The target was an Hpt domain-containing protein from Lachnospiraceae.

Target sequence, possibly a single domain of the protein: MTLQELYEKLGGNYEGILERFGKEERIQRFVLLFLKDDSYDLFLGEFEKQNISEAFRAIHTLKGVCMNLGFEALFAPVNEITEALRREDLQKGEEWKESLVSEYKRHIELIRKYERECHGC

Starting nanobody (VHH), numbered sequentially and not by an antibody scheme: QVQLVESGGGLVQAGGSLRLSCAASRSISDFFAMGWYRQAPGKQRELVADITISGSTDYADSVKGRFTIARDNAKNTAYLQMNSLKPEDTAVYYCNANLLGESSSELWGQGTQVTVSS

Computed backbone of the complex, before any changes:
Amino acid sequence: MTLQELYEKLGGNYEGILERFGKEERIQRFVLLFLKDDSYDLFLGEFEKQNISEAFRAIHTLKGVCMNLGFEALFAPVNEITEALRREDLQKGEEWKESLVSEYKRHIELIRKYERECHGC
Amino acid sequence: QVQLVESGGGLVQAGGSLRLSCAASRSISDFFAMGWYRQAPGKQRELVADITISGSTDYADSVKGRFTIARDNAKNTAYLQMNSLKPEDTAVYYCNANLLGESSSELWGQGTQVTVSS
């Protein structure tokens, strides 16, 4: 699987991300680094404890990562939860949690498949 | 306009240490990533280390275990701690950053020379 094919499966904007980072090698490094990103797990842990301040910081960081990596499908639930927690609206955040979990798992699985199929990763 | 200013380069004996600093003219919380590249004479510029806004790091295989990248948002600075330096680490080291946002905004510093003598 190529990096462009990965972005097609993710529903991302490959051409826009290529313009942002210049070289496909840089995009590849940051996409693979996403597998090490702890913002999602931190968000879930803090959200479960109803620690709004720390949950917000975590989801807001994840929003920035998704925006810059062009993960548009994952960005959507991440952004909704970010805005809900900005207003301290835990109920609205909870409404979007299942969508977030589904899209995050899908992204991680596809990126891991890409990593296994990638020469020189 | 955003500027990156490197410091901490110099001449050091093999086995020694240096710490490079990259000071930004604005909050580095506005940066998706910061990193260090190096270019030896006659070679292409190569990645040394990257760190993202979430703290995830990546290193070139040749520096793993010897170099550590960190960012300090309070000081608007990224650091590269270089330990167990070798002659092959001799290069100009460039700070690099990517702004958060919709536009391409790769930033480069002017570079700092690191020379490792045997």

All structures and binding outcomes here were predicted by computer, and none was measured.

Under p.Ser103Tyr, in CDR3 of the binder, predicted affinity for the target went down. Ser103 had only grazed the target's Arg20, and the mutant could not be placed on the target with confidence. A large aromatic ring may have been hard to accommodate in this loop, but so faint an original contact did not explain the loss. The starting design remained the parent.

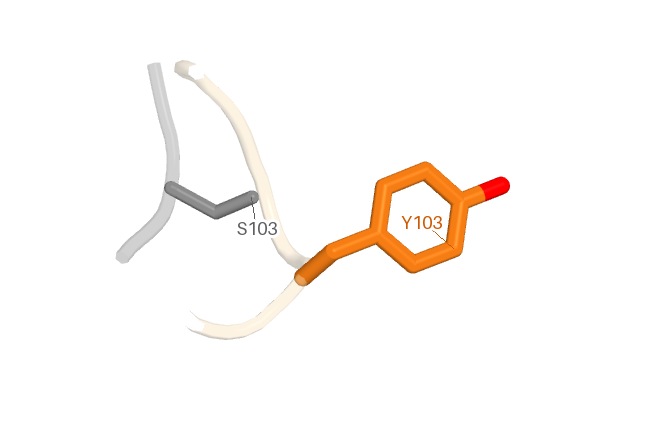
The p.Ser103Tyr mutant is laid onto the parent's pose, with the old side chain in gray and the new one in orange, and no target residue (blue in the close-ups) near enough to be drawn. These views use one predicted model apiece and draw its polar contacts as dashes; the description keeps to bonds found in a majority of the models.

Put simply, p.Phe32Ser, in CDR1, was predicted to make the binder stick to the target less tightly. Phe32 had rested against the target's Phe21, Phe30, Val65, Asn68 and Leu69, a largely hydrophobic patch drawn from separate stretches of helix. The mutant had no reliable binding geometry. Serine is small and polar, so it probably left bare a surface that the ring had covered. Phe32 was kept.

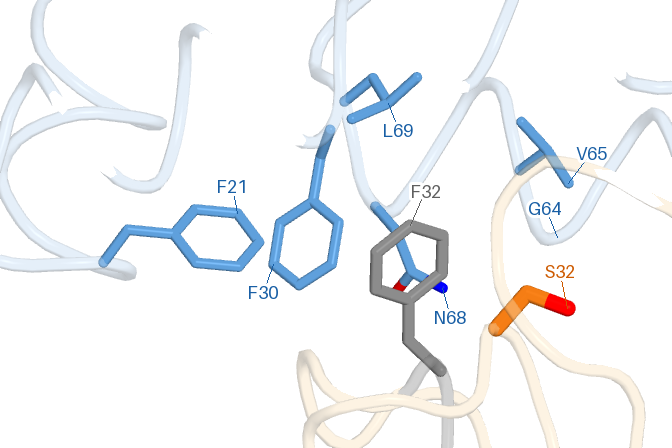
Close-up of p.Phe32Ser with target residues Phe21, Phe30, Gly64, Val65, Asn68 and Leu69.

Together, p.Ser54Arg in CDR2 and p.Ser103Asn in CDR3 left the modelled hold on the target looser than the parent's. Ser54 had formed a hydrogen bond to Asp37, in a target loop, while Ser103 had lain at the fringe near the target's Arg20. The mutant's position on the target was uncertain, so no new contacts could be trusted. Both tested replacements of Ser103 had now appeared in poorer mutants, but the blame here could not be divided between the two edits. Neither was carried forward.

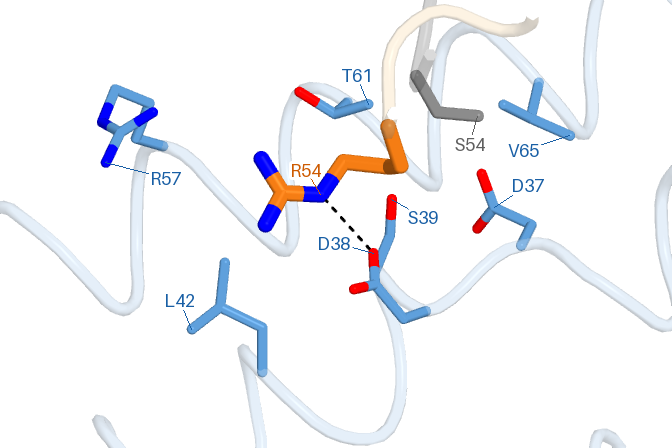
Close-up of p.Ser54Arg with target residues including Asp37, Asp38, Ser39 and Thr61.

There was reason to expect that p.Asn98Leu with p.Glu106Asp, both in CDR3, made binding much stronger. Asn98 had hydrogen-bonded to the target's Arg26, whereas Leu98 lay against both that arginine and the target's Phe21. Asp106 kept the salt bridge to Arg26 that Glu106 had made, and the binder's Asp58 gained contact with the target's Arg29. Leucine plausibly suited a spot bordered by an aromatic ring and the aliphatic stem of an arginine, while the shorter acid still answered the charge. Neither edit was tested alone, so the gain belonged to the pair. This mutant became the parent.

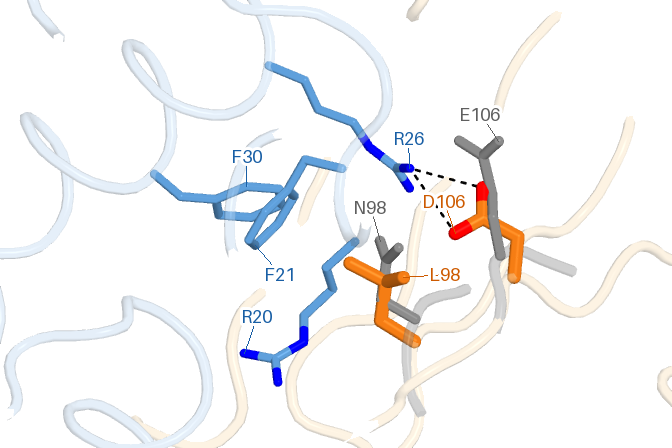
Close-up of p.Asn98Leu and p.Glu106Asp with target residues Arg20, Phe21, Arg26 and Phe30.

Under p.Ser29Phe, in CDR1, computed affinity fell sharply. Ser29 had made no lasting contact with the target, and the mutant yielded no dependable complex. The contacts therefore offered no explanation, although a bulky ring might have disturbed the loop that presented the binder's Phe32. The parent was retained.

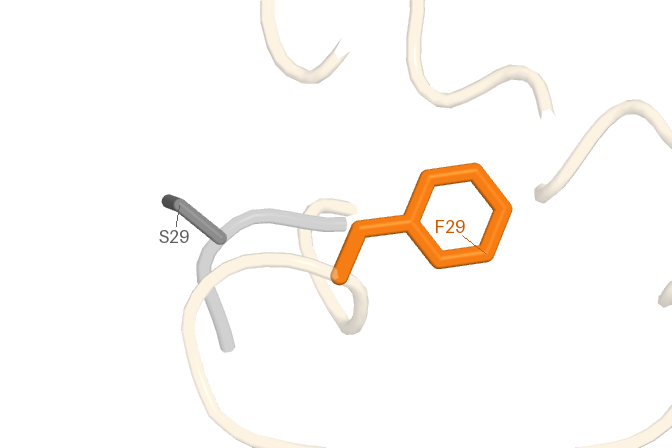
The p.Ser29Phe mutant is laid onto the parent's pose, with no target residue near enough to be drawn.

In plain terms, p.Thr52Asp, in CDR2, was predicted to make the binder stick far less tightly. Thr52 had leaned on the target's Phe30, with the target's Leu33 close by, and with aspartate the binding mode became uncertain. Threonine offers a methyl group to such nonpolar neighbours. A carboxylate there would probably have given up its surrounding water without finding a partner for its charge. Thr52 stayed.

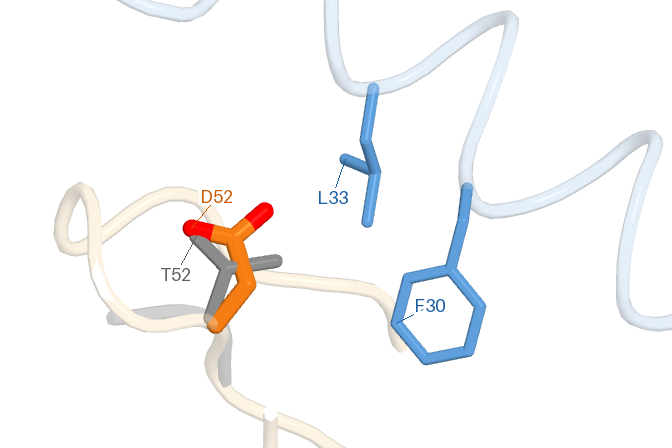
The p.Thr52Asp mutant is laid onto the parent's pose, beside target residues Phe30 and Leu33.

The CDR2 edit p.Ser54Val left the predicted hold on the target about as it was. Valine replaced the serine's hydrogen bond to the target's Asp37 with simple packing against that residue. Elsewhere, the binder's Ile53 met the target's Thr61, its Leu99 made a backbone hydrogen bond to the target's Asn68, and its Leu100 reached the target's Val65. In exchange, the binder's Phe32 left Phe21, its Asp58 stopped packing against Arg29, and its Gly101 lost a backbone hydrogen bond to Arg20. The gains and losses apparently balanced, suggesting that the serine's hydrogen bond was dispensable. The edit was not adopted.

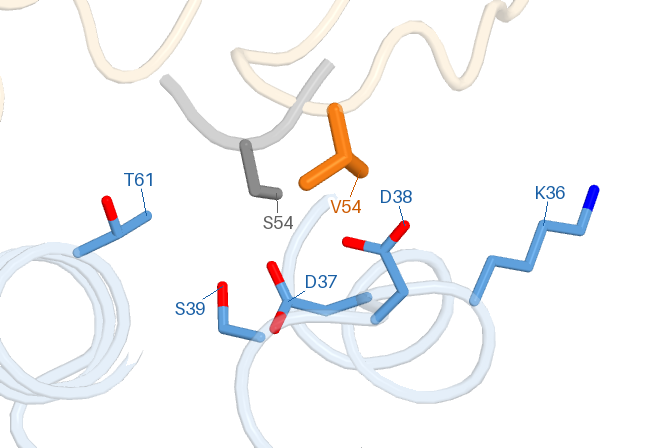
Close-up of p.Ser54Val with target residues Lys36, Asp37, Asp38, Ser39 and Thr61.

There was reason to expect that p.Asp58Glu, in CDR2, made binding weaker. Both acids lay against the target's Arg29 and Leu33, but Asp58 formed its salt bridge with Arg29, whereas the longer Glu58 paired with the target's Lys36. In CDR3, Gly101 gained a backbone hydrogen bond to the target's Asn68, and Ser104 lost contact with the target's Arg20. The charge was unchanged, so reach seemed to matter: the extra methylene may have carried the acid away from its better partner. Asp58 was kept.

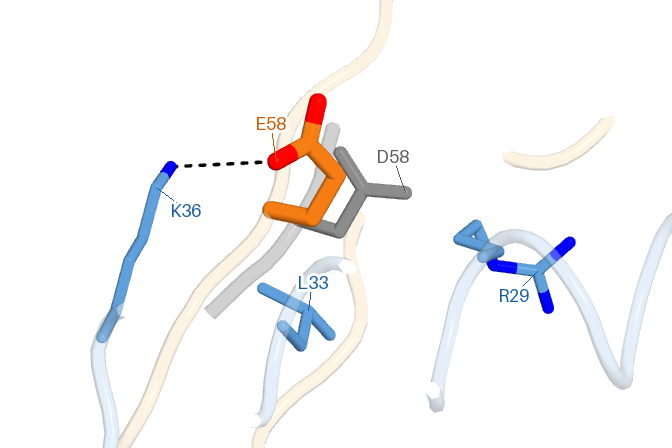
Close-up of p.Asp58Glu with target residues Arg29, Leu33 and Lys36.

Under p.Ala33Glu in CDR1 and p.Ser104Thr in CDR3, predicted affinity dropped steeply. Ala33 had sat against the target's Phe30 and Ser104 against the target's Arg20, and the mutant could not be positioned reliably. Pushing a long acid toward Phe30 was a plausible cause, echoing p.Thr52Asp beside the same ring. The threonine could also have contributed, however, since neither edit was isolated. Both were dropped.

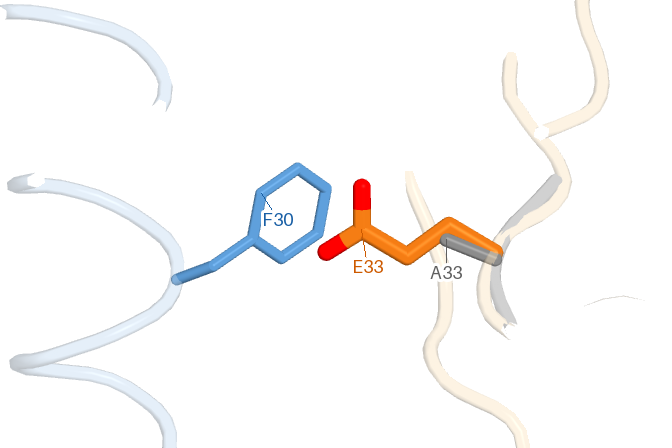
Close-up of p.Ala33Glu, with the mutant laid onto the parent's pose beside the target's Phe30.

Put simply, p.Ile53Val, in CDR2, was predicted to make the binder stick much more tightly. Ile53 had only brushed the target's Val65, while Val53 settled against the target's Thr61. The binder's Ser54 traded its hydrogen bond to the target's Asp37 for packing, its Ser56 met the target's Lys36, and its Leu99 gained a backbone hydrogen bond to the target's Asn68. Packing was lost between the binder's Phe32 and Phe21, and between its Asp58 and Arg29. Removing one carbon may have let CDR2 seat more comfortably. Yet several of the same shifts had accompanied p.Ser54Val without benefit, so the contacts explained the gain only in part. This mutant became the parent.

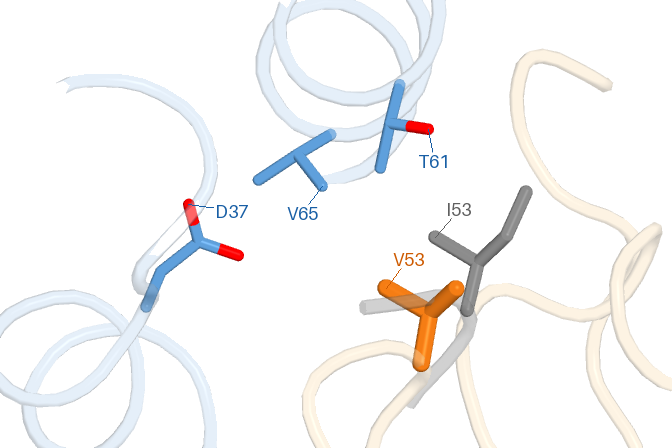
Close-up of p.Ile53Val with target residues Asp37, Thr61 and Val65.

The CDR3 edit p.Asn96Val left the modelled hold far looser than the parent's. Asn96 had hydrogen-bonded to the target's Arg26, and valine made no consistent contact. The binder's Ser54 recovered its hydrogen bond to the target's Asp37, but its Ser56, Leu99 and Leu100 lost their respective contacts with the target's Lys36, Asn68 and Val65. Valine's side chain cannot accept a hydrogen bond, and losing that anchor probably unsettled the wider interface. A nonpolar residue near Arg26 had been acceptable at position 98, where Phe21 was also in reach, but that did not carry over to position 96. Asn96 stayed.

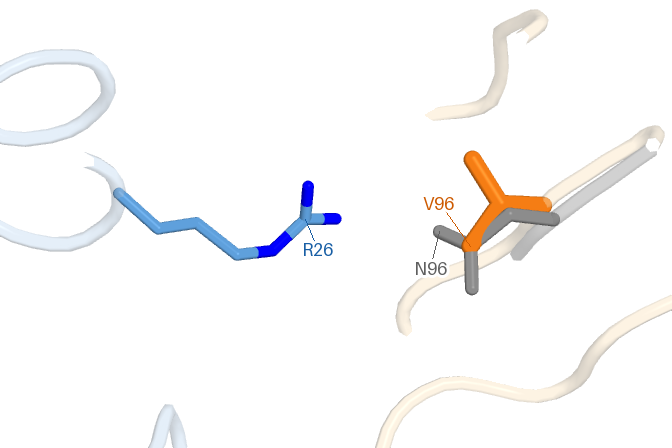
Close-up of p.Asn96Val with the target's Arg26.

There was reason to expect that p.Leu99Gln, in CDR3, made binding much weaker. Leu99 had made a backbone hydrogen bond to the target's Asn68, whereas Gln99 had no persistent contact. The binder's Phe32 regained the target's Phe21 and its Leu100 met Asn68. In CDR2, Thr52 left the target's Leu33, Ser56 left the target's Lys36, and Ser54 returned from packing against the target's Asp37 to hydrogen bonding with it. Glutamine has the same backbone as leucine, so the effect was presumably indirect, perhaps because the leucine side chain helped hold CDR3 in shape. The parent was retained.

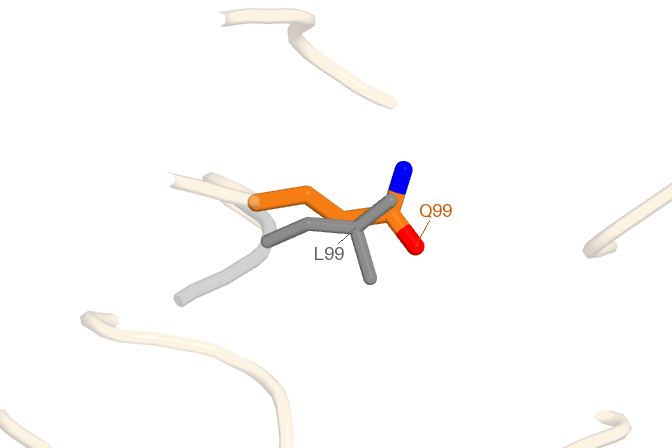
Close-up of p.Leu99Gln, with the parent laid onto the mutant's pose and no target residue near enough to be drawn.

Under p.Ser54Arg, made alone in CDR2, predicted affinity went up. Ser54 had rested against the target's Asp37. Arg54 kept that contact, extended to the target's Thr61 and formed a salt bridge with the target's Asp38. A long, positively charged side chain appeared to suit this acidic corner, offering what neither serine nor valine could. The same edit had been part of a poorer mutant earlier, but that one also carried p.Ser103Asn and lacked Val53, Leu98 and Asp106, so either the companion edit or the background could have accounted for the difference. The Arg54 mutant became the parent.

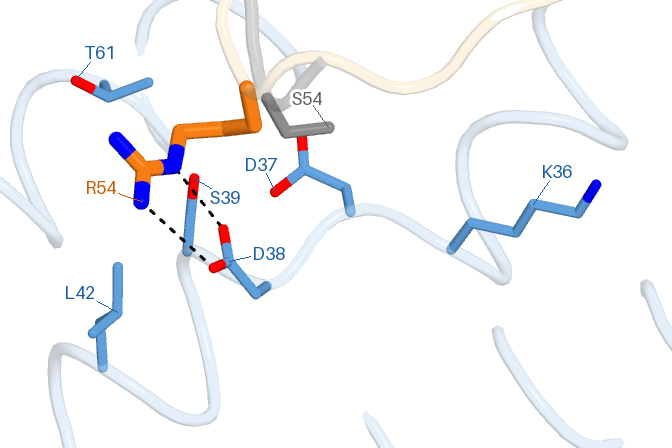
Close-up of p.Ser54Arg with target residues including Asp37, Asp38 and Thr61.

In plain terms, p.Ser56Arg in CDR2 with p.Ser104Thr in CDR3 was predicted to make the binder stick far less tightly. Arg56 kept the serine's contact with the target's Lys36, and added a hydrogen bond to that residue's backbone and a salt bridge to the target's Asp38. Ser104 had just skimmed the target's Arg20, and Thr104 had no stable contact. These changes did not account for so large a loss. A second arginine may have competed with the binder's Arg54 for Asp38, or been repelled by Lys36. On the other hand, p.Ser104Thr had now appeared in two much poorer mutants without being tested alone. Neither edit was kept.

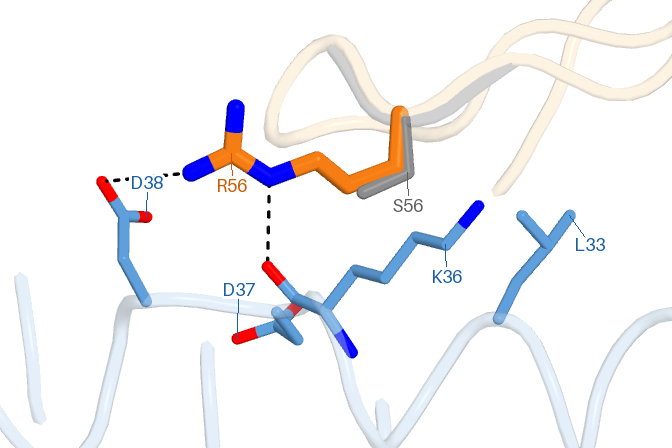
Close-up of p.Ser56Arg with target residues Leu33, Lys36, Asp37 and Asp38.

Together, the CDR2 edits p.Arg54Ser and p.Thr57Leu left the computed hold looser than the parent's. Ser54 touched and hydrogen-bonded to the target's Asp37, but the arginine's contact with the target's Thr61 and salt bridge to the target's Asp38 were gone. Thr57 had been marginally in touch with the target's Leu33, and Leu57 only skimmed Leu33 and Lys36. The result agreed with the benefit seen when Arg54 was introduced alone, although the leucine's own effect remained unknown. The parent was retained.

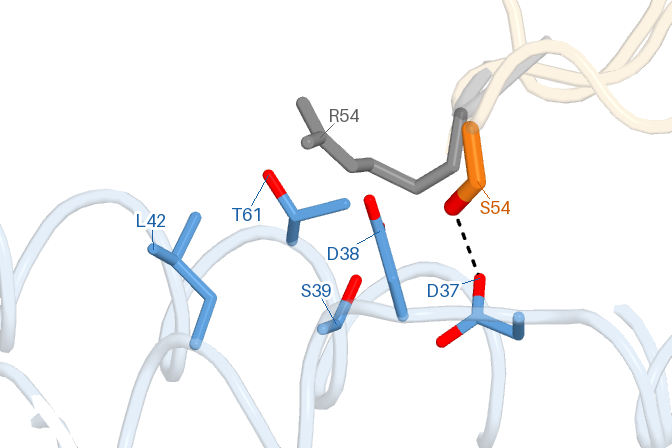
Close-up of p.Arg54Ser with target residues including Asp37, Asp38 and Thr61.

There was reason to expect that p.Leu100Val, in CDR3, made binding much weaker. Leu100 had lain over the target's Gly64 and Val65, and the mutant gave no trustworthy arrangement on the target. Glycine leaves an open patch on a helix that a partner's side chain can cover. Valine, being shorter and branched close to the backbone, may have failed to reach it or may have strained the loop. The trimming that had helped at position 53 did not help here, and Leu100 was kept.

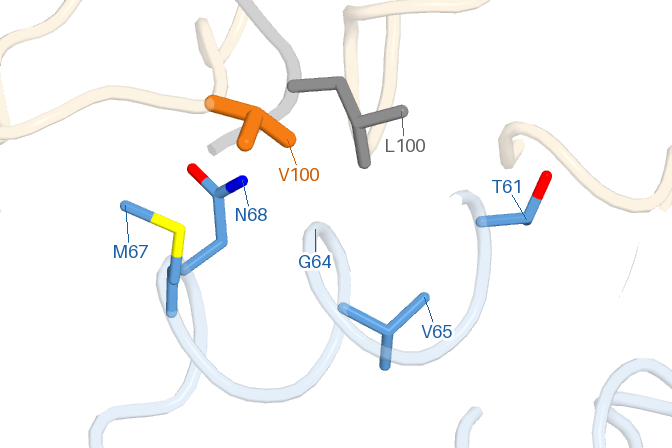
Close-up of p.Leu100Val with target residues Thr61, Gly64, Val65, Met67 and Asn68.

The best design overall carried p.Ile53Val, p.Ser54Arg, p.Asn98Leu and p.Glu106Asp. It was predicted to bind much more strongly than the starting nanobody, and its interface was modelled with confidence.

Final sequence: QVQLVESGGGLVQAGGSLRLSCAASRSISDFFAMGWYRQAPGKQRELVADITVRGSTDYADSVKGRFTIARDNAKNTAYLQMNSLKPEDTAVYYCNALLLGESSSDLWGQGTQVTVSS

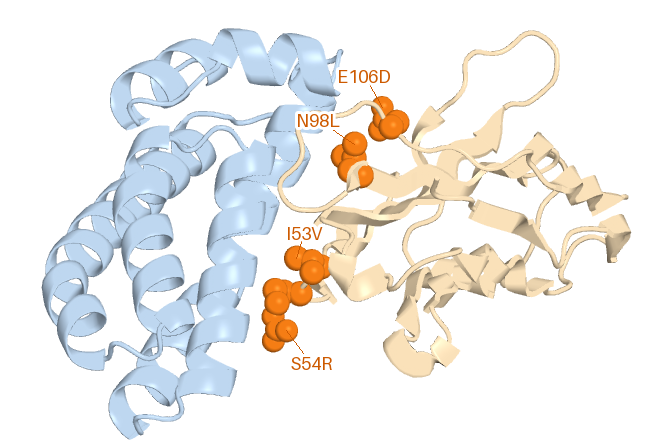
The whole final complex is shown with the target in pale blue, the binder in pale orange and the side chains that differ from the start as orange spheres.

The predictions favored a binder that covered the target's hydrophobic helical surface with closely fitting side chains. That meant an aromatic Phe32 against the target's Phe30, Val65, Asn68 and Leu69, with small, uncharged Ala33 and Thr52 beside Phe30. It also meant the compact Val53 on the target's Thr61 and the longer Leu100 over the target's Gly64 and Val65. Leu98 against the target's Phe21 was favored as a pair with Asp106. Leucine was also preferred at binder position 99, in a stretch of CDR3 whose residues 99, 101 and 102 made backbone hydrogen bonds to the target's Asn68.

Around that core, the predictions favored polar partners of suitable charge and length. The target's Arg26 was met by the binder's Asn96, Asp106 and framework Tyr37. The target's Arg29 was met by the binder's Asp50 and Asp58, with framework Leu47 alongside, although positions 37, 47 and 50 were never varied. The target's Asp37 and Asp38 were best served by arginine at binder position 54.

The predictions argued against placing acid beside the target's Phe30, shrinking the binder's Phe32 or Leu100, lengthening Asp58, making position 96 nonpolar or position 99 polar, and adding aromatic bulk at positions 29 or 103. Arg56 and Thr104 were suspect too, though each was seen only alongside another edit.